# Design review: a nanobody against ModE

The target was the DNA-binding transcriptional regulator ModE from the PVC group, possibly a single domain of it.

Target sequence: MKLHVRIALATARDEEFCGAGVLELLAGIARHGSIQQAARDMGLSYVKALRILNQTEKELGLALLERRKGGAQRGSTALTPTARRFVRDFTRLRATIQKSAQQAFRPFQRVYERKKETR

Starting nanobody (VHH), numbered sequentially along the chain: DVQLVESGGGLVQAGGSLGLSCAASGTIYSIIGMGWYRQAPGKQREMVATSILGVDEVYADSAKGRFTISRDNAKNTVYLQMNSLKPEDTAVYYCNYDGRGFDGRFRNYWGQGTQVTVSS

Folding the sequences together gives this model.
Amino acid sequence: MKLHVRIALATARDEEFCGAGVLELLAGIARHGSIQQAARDMGLSYVKALRILNQTEKELGLALLERRKGGAQRGSTALTPTARRFVRDFTRLRATIQKSAQQAFRPFQRVYERKKETR
Amino acid sequence: DVQLVESGGGLVQAGGSLGLSCAASGTIYSIIGMGWYRQAPGKQREMVATSILGVDEVYADSAKGRFTISRDNAKNTVYLQMNSLKPEDTAVYYCNYDGRGFDGRFRNYWGQGTQVTVSS
């Protein structure tokens, strides 16, 4: 028996707008310098990836992306400094919540987990 | 099923060095982040270093300049090189992984921990 804990930010109307999927998309953009490539790795269309990013920017009130100004990768897409801080902070929040949830789960697991046998 | 196994802990004198490793057993498709946390007796678990794919590495102030996080993507292994160790670094060190398995589910994993003891 395992506890799965899904963590997402939602609007006041209970509409989820940022969870692990948005983090994965942002990490992919940072790695590739390309929304299209990051979306492809996730099996998302470019248009759907843009809608996700726009919704996340709207709800957070943060610009997530910027164009690279110079160097060999000029014109490629990067995360803004604010977006990089957000990804870091949300990842730390998720790790903390997961640890607390697993600690709370142990007494429950001891009561309701069947003995481990091959059947 | 994915399990994280830390290794490399032990007893070392102040000023010494240790390298920790954390290997994931099983298949992980997508990694959001990997990190090292520690917990000293009677204290809360604290972040030591995090590496988020495609973004900056972050260190706690107590670790900056002494500790280095790195990873080997081919082996799904994250490392923590700890130099200039102090008695205050004595703790159980845990690795943490945040990522996606092939079943499409995001999972957060913790290792069982490895003891690091720094003697005066």

Every structure and outcome described here was predicted by computation, and none was measured.

## 1. I52S

In the binder's CDR2, I52 rested against target residues V87, R88 and T91. Its mutation to serine ranked lower than the starting design, which remained the incumbent.

The mutant could not be placed reliably on the target. Serine is small and polar, so it probably left uncovered a largely nonpolar patch of helix that isoleucine had shielded.

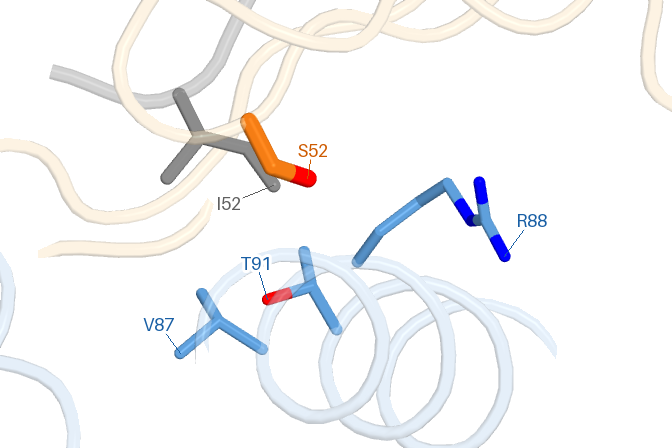
I52S beside target V87, R88 and T91, with the old side chain in gray, the new one in orange and target residues in blue. Only one of the repeated predictions is pictured each time, with dashes for its possible hydrogen bonds; the text follows the consensus of the predictions, so the two can differ.

## 2. F106P

Proline replaced F106 in CDR3, whose ring lay on target A20, G21 and E24. This mutant ranked far lower than the incumbent.

No dependable model of the complex emerged. Proline removes most of the packing surface and also constrains the backbone, and either effect could have unseated the loop.

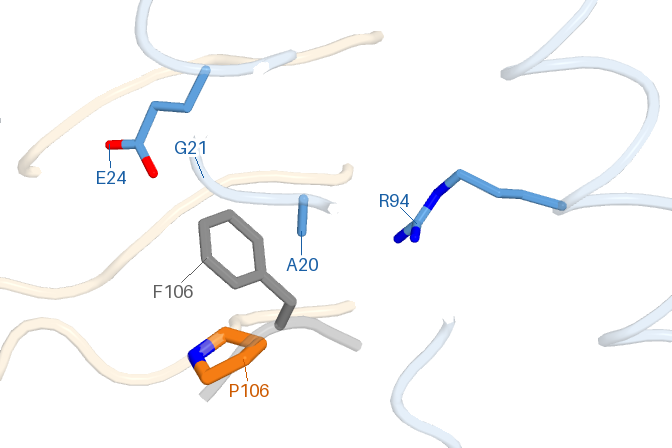
F106P with target A20, G21, E24 and R94.

## 3. S30R

S30 in CDR1, which hydrogen-bonded to target E24, became arginine. The mutation was predicted to impair binding severely and was dropped.

Its contacts could not be established. Although arginine can pair with glutamate, a site close enough for serine to reach E24 may have had no room for so long a side chain.

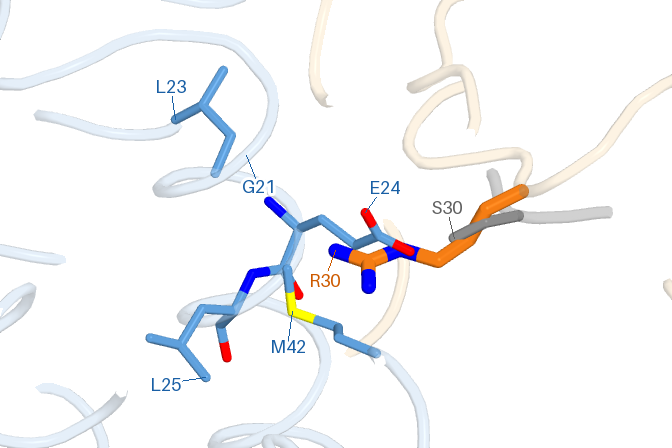
S30R laid onto the incumbent's pose, with target G21, L23, E24, L25 and M42.

## 4. S30T and F106Y

This mutant changed both S30, the hydrogen-bond partner of target E24, and F106, which covered target A20, G21 and E24. It outperformed the starting design in silico and became the incumbent, carrying both mutations forward.

Y106 kept the ring's packing and added a hydrogen bond to E24, while T30 lay against E24 without the bond serine had made. Binder I32 moved from target A20 and L23 to E24, and binder W110 gained a hydrogen bond to the backbone of target A95. These conservative changes may have improved the fit around E24, but neither could be credited alone.

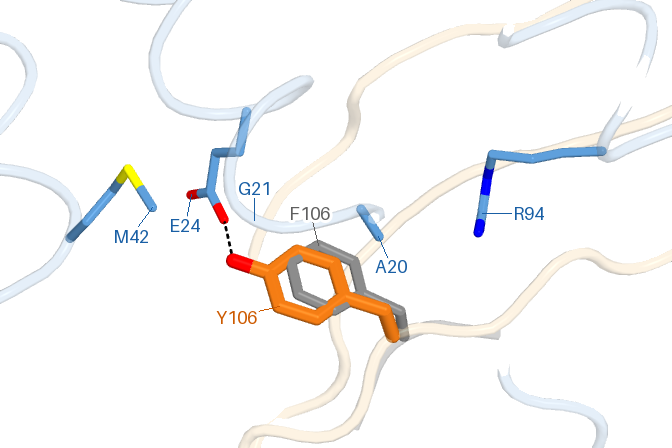
F106Y with target A20, G21, E24, M42 and R94.

## 5. D98E

D98 in CDR3 formed a salt bridge with target R94. Lengthening it to glutamate left the ranking essentially unchanged, and the incumbent kept D98.

E98 preserved the bridge in a shifted pose. Binder T30 gained a hydrogen bond to target E24, binder E46 a salt bridge to target K99, and binder M47 a contact with target A95. Binder R45 also escaped the like charge of K99. In exchange, binder D1 lost its salt bridge to target K2, and binder Y37 left A95. The gains and losses plausibly cancelled.

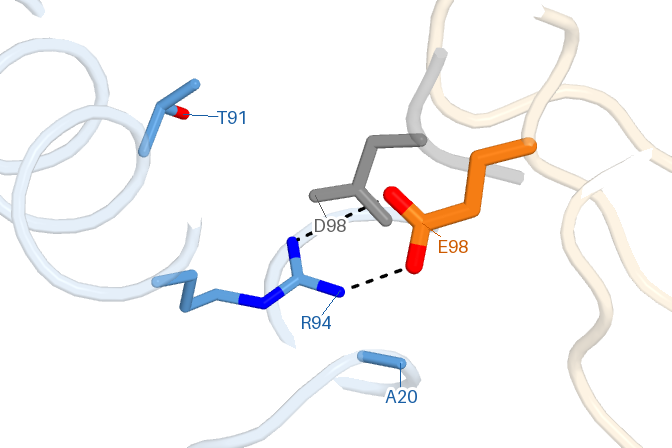
D98E with target A20, T91 and R94.

## 6. D98V and Y106S

Valine replaced D98, the partner of target R94, and serine replaced Y106, which covered target A20, G21 and E24 and hydrogen-bonded to E24. The double mutant underperformed the incumbent in silico by a wide margin.

Its position on the target was uncertain. Valine cannot form a salt bridge and serine offers little packing surface, so either mutation, or both, could have been responsible.

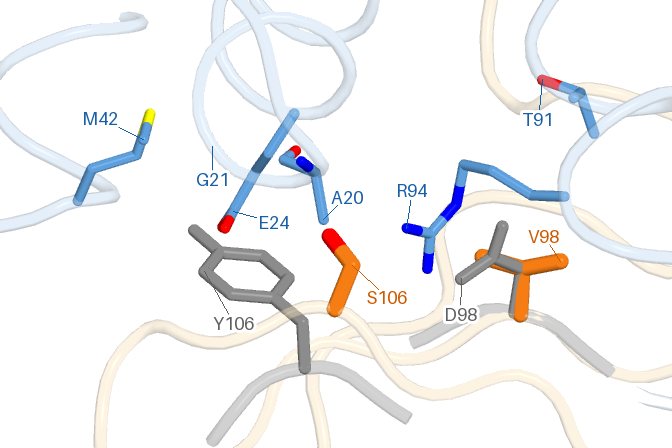
D98V and Y106S laid onto the incumbent's pose, with target A20, G21, E24, M42, T91 and R94.

## 7. N108L

N108 in CDR3 touched target Q98. With leucine there, the nanobody was predicted to bind more weakly, so asparagine stayed.

L108 contacted target R94 and Q98 and hydrogen-bonded to Q98 through its backbone, while binder W110 lost its bond to the backbone of target A95. That loss, or a nonpolar group among polar neighbours, may have outweighed the added packing, but the contacts did not clearly explain the result.

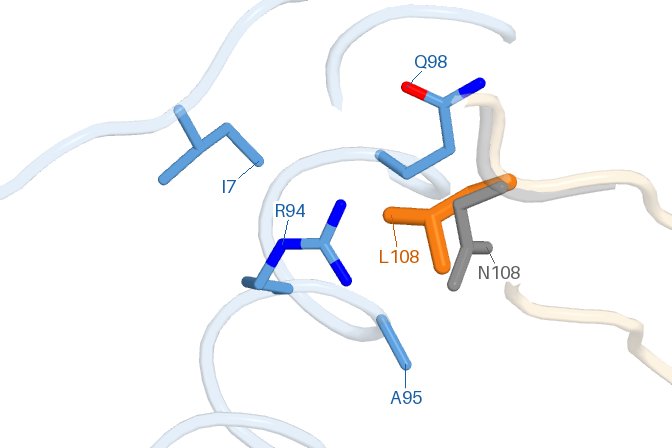
N108L with target I7, R94, A95 and Q98.

## 8. Y106M

Methionine replaced binder Y106, which lay over target A20, G21 and E24 and hydrogen-bonded to E24. The mutant ranked higher and became the incumbent, now carrying T30 and M106.

M106 packed against A20 and E24, without the G21 contact or the hydrogen bond. Neither an aromatic ring nor that bond therefore appeared essential. A flexible hydrophobic chain may have settled more comfortably on this helix, although the contacts alone did not account for the gain.

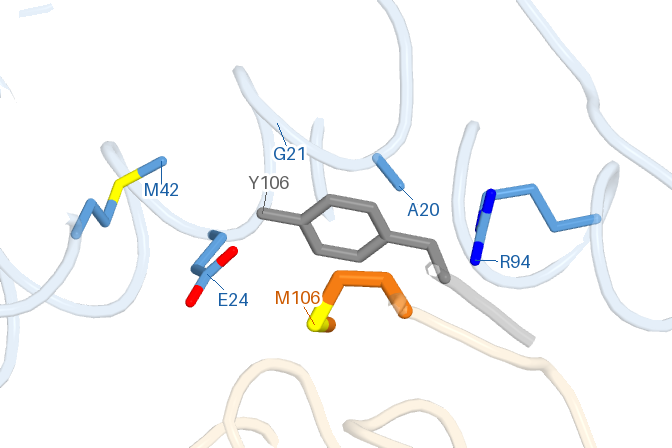
Y106M with target A20, G21, E24, M42 and R94.

## 9. D98N

In the new incumbent, binder D98 touched target T91 as well as pairing with R94. Changing it to asparagine was predicted to impair binding greatly.

The mutant yielded no trustworthy pose. Because asparagine nearly matches aspartate in size but is neutral, the result suggested that the negative charge facing R94 was what mattered.

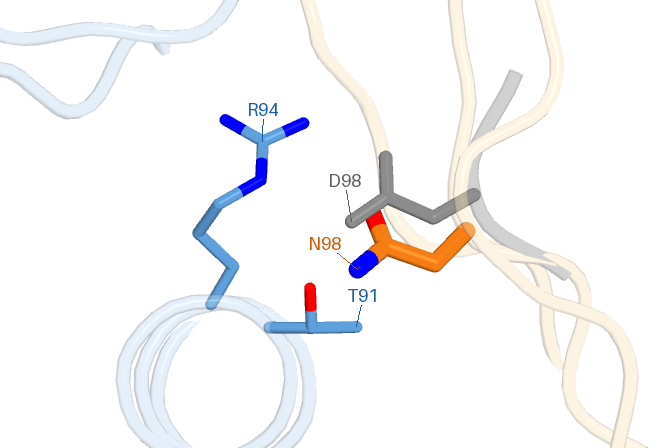
D98N laid onto the incumbent's pose, with target T91 and R94.

## 10. N108Q

Binder N108, by now in contact with target A95 and Q98, was extended to glutamine. The mutant ranked much lower than the incumbent.

No reliable contacts could be read from the model. Glutamine keeps the amide and adds only a methylene, which pointed to a tight limit on length or to a role for asparagine in shaping the loop.

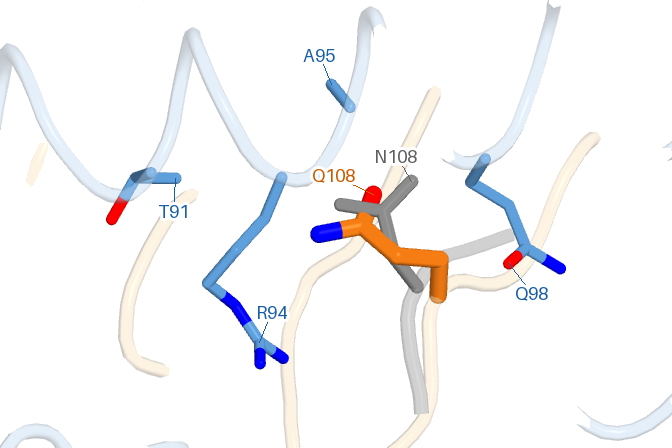
N108Q with target T91, R94, A95 and Q98.

## 11. N108R

The same asparagine, beside target A95 and Q98, was next changed to arginine. This mutant was predicted to bind far more weakly.

Its placement was unresolved. Arginine would bring bulk and a positive charge near target R94, but neutral leucine and glutamine had also ranked lower. A need for asparagine's compact, polar shape was the simpler reading of all three results.

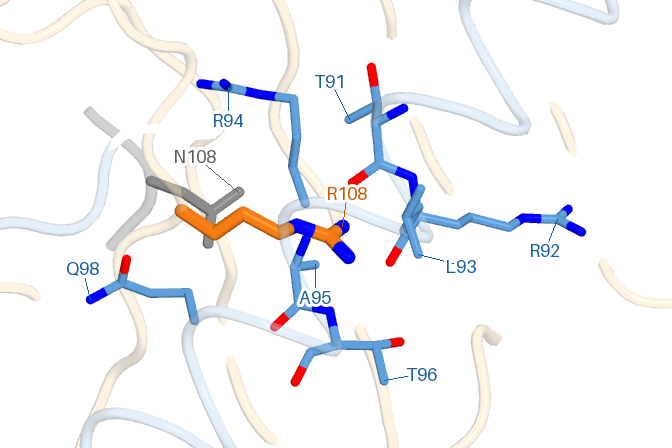
N108R laid onto the incumbent's pose, with target T91, R92, L93, R94, A95, T96 and Q98.

## 12. R107Y

R107 in CDR3 lay against target H4 and hydrogen-bonded to it. Tyrosine at this position underperformed heavily in silico, and arginine was retained.

The complex could not be modelled with confidence. A rigid, neutral ring might have failed to reproduce arginine's reach toward H4, or might have disturbed the CDR3 conformation that positioned its neighbours.

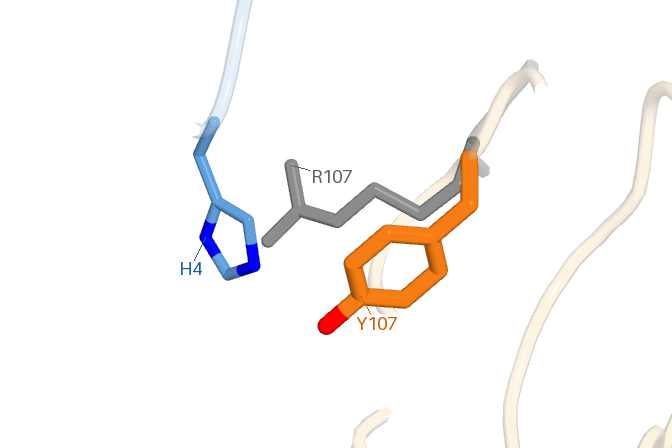
R107Y with target H4.

## 13. D56Y

In CDR2, D56 sat against target R84 and formed a salt bridge with it. The tyrosine mutant ranked far lower than the incumbent.

It had no well-defined binding mode. The likely cause was the loss of a charge complementary to R84, perhaps compounded by the size of the ring.

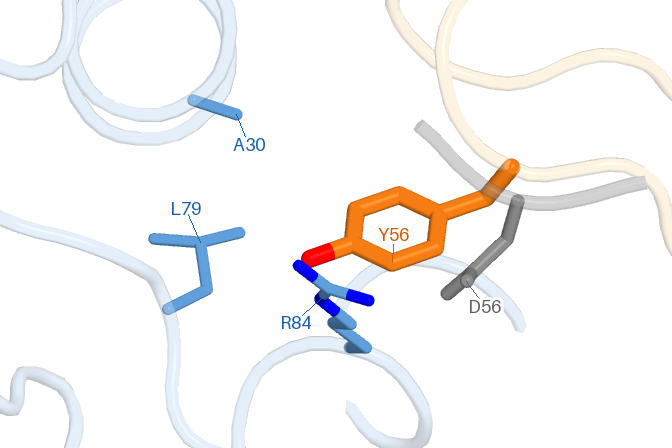
D56Y laid onto the incumbent's pose, with target A30, L79 and R84.

## 14. I32T

I32 in CDR1 made a hydrophobic contact with target L23. Its replacement by threonine was predicted to impair binding sharply.

The new contacts remained uncertain. Threonine keeps the branched shape but is shorter and carries a hydroxyl, so it was probably a poor partner for a leucine side chain.

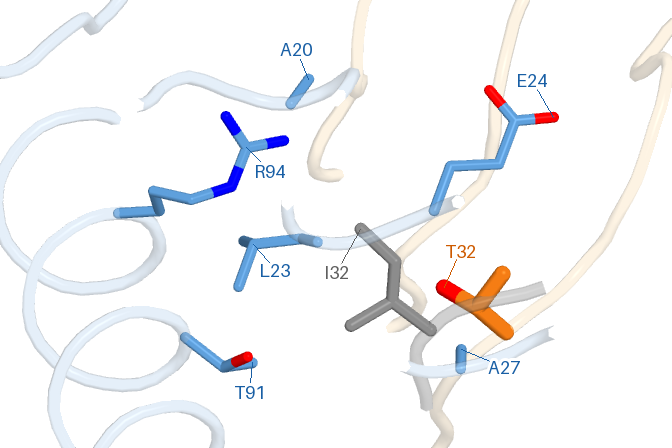
I32T laid onto the incumbent's pose, with target A20, L23, E24, A27, T91 and R94.

## 15. L53E

Glutamate replaced L53 in CDR2, which rested on target A27. The mutant was predicted to bind much more weakly, and the incumbent stood.

No credible pose was obtained. Target R31 lay nearby as a possible charge partner, but losing hydrophobic packing and stripping water from a carboxylate beside A27 probably cost more than any pairing could return.

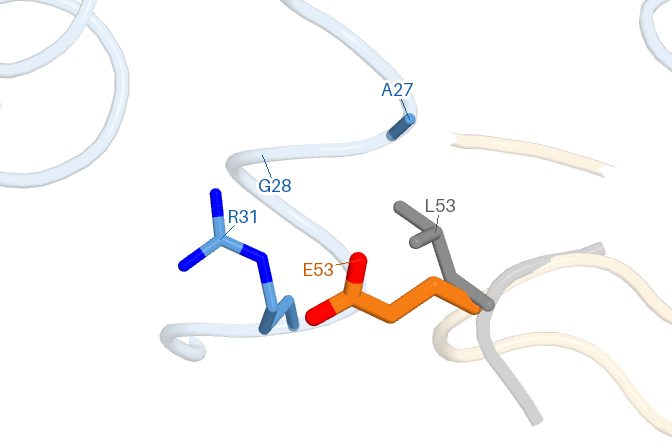
L53E laid onto the incumbent's pose, with target A27, G28 and R31.

## 16. D98E

Binder D98, touching target T91 and paired with R94, was again changed to glutamate, this time alongside M106. The mutant outperformed the incumbent in silico and replaced it.

E98 kept the salt bridge but left T91, and the pose shifted. In the binder's framework, Q44 reached target Q103, and E46 gained packing and a salt bridge with target K99. Binder R45 moved off K99, and binder R107 lost its contacts with target H4, suggesting that those contacts alone did not explain the R107Y result.

The longer acid may have let the framework engage the target while R94 stayed paired. The same mutation had made no clear difference alongside Y106, so its value appeared to depend on the residue at binder position 106.

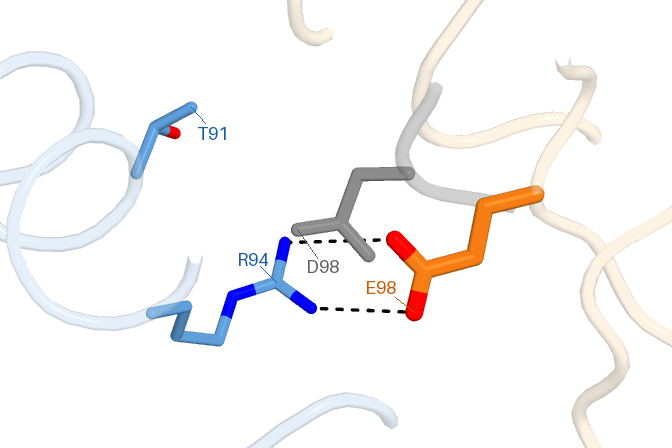
D98E with target T91 and R94.

## The resulting design

The best design overall was mutant 16, which carried S30T, D98E and F106M relative to the start. It ranked far higher than the starting nanobody, and its interface was predicted with confidence.

Final sequence: DVQLVESGGGLVQAGGSLGLSCAASGTIYTIIGMGWYRQAPGKQREMVATSILGVDEVYADSAKGRFTISRDNAKNTVYLQMNSLKPEDTAVYYCNYEGRGFDGRMRNYWGQGTQVTVSS

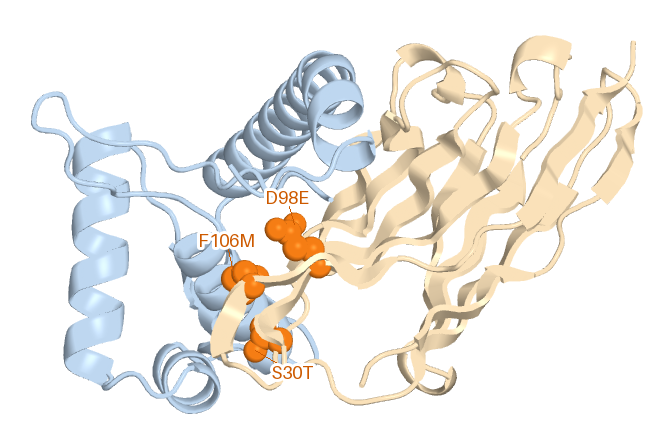
The whole final complex, with the target in pale blue, the binder in pale orange and side chains that differ from the start as orange spheres.

## What this target wants from a binder

The predictions favored complementary charges. In the final model, binder E98 paired with target R94, binder D56 with target R84 and R88, and binder E46 with target K99. Position 98 appeared to need an acid, with glutamate preferred once M106 was present. The target's acidic E24 was met by a salt bridge from binder R100 and a hydrogen bond from binder T30, where a small hydroxyl-bearing side chain fitted.

They also favored hydrophobic cover for the target's helices. Binder I32 lay on L23 and E24, I52 on V87, and L53 on L23, L26, A27 and V87. Binder Q44, M47, T50, V55, V58 and Y59 added contacts, but like E46 and R100 they were never varied. Binder K64 sat near the like charge of target R92, a possible liability that also went untested.

In CDR3, the preferred residues were methionine at 106, arginine at 107 and asparagine at 108. None was among the final model's contacts, so their role may have included shaping the loop.

The predictions weighed against removing the acid at binder position 56 or 98, making 32, 52 or 53 polar, placing arginine at 30, proline at 106 or tyrosine at 107, and enlarging 108. They favored modest changes that preserved each site's chemistry, and D98E showed that a mutation with no clear effect could be worth retrying after another position had changed.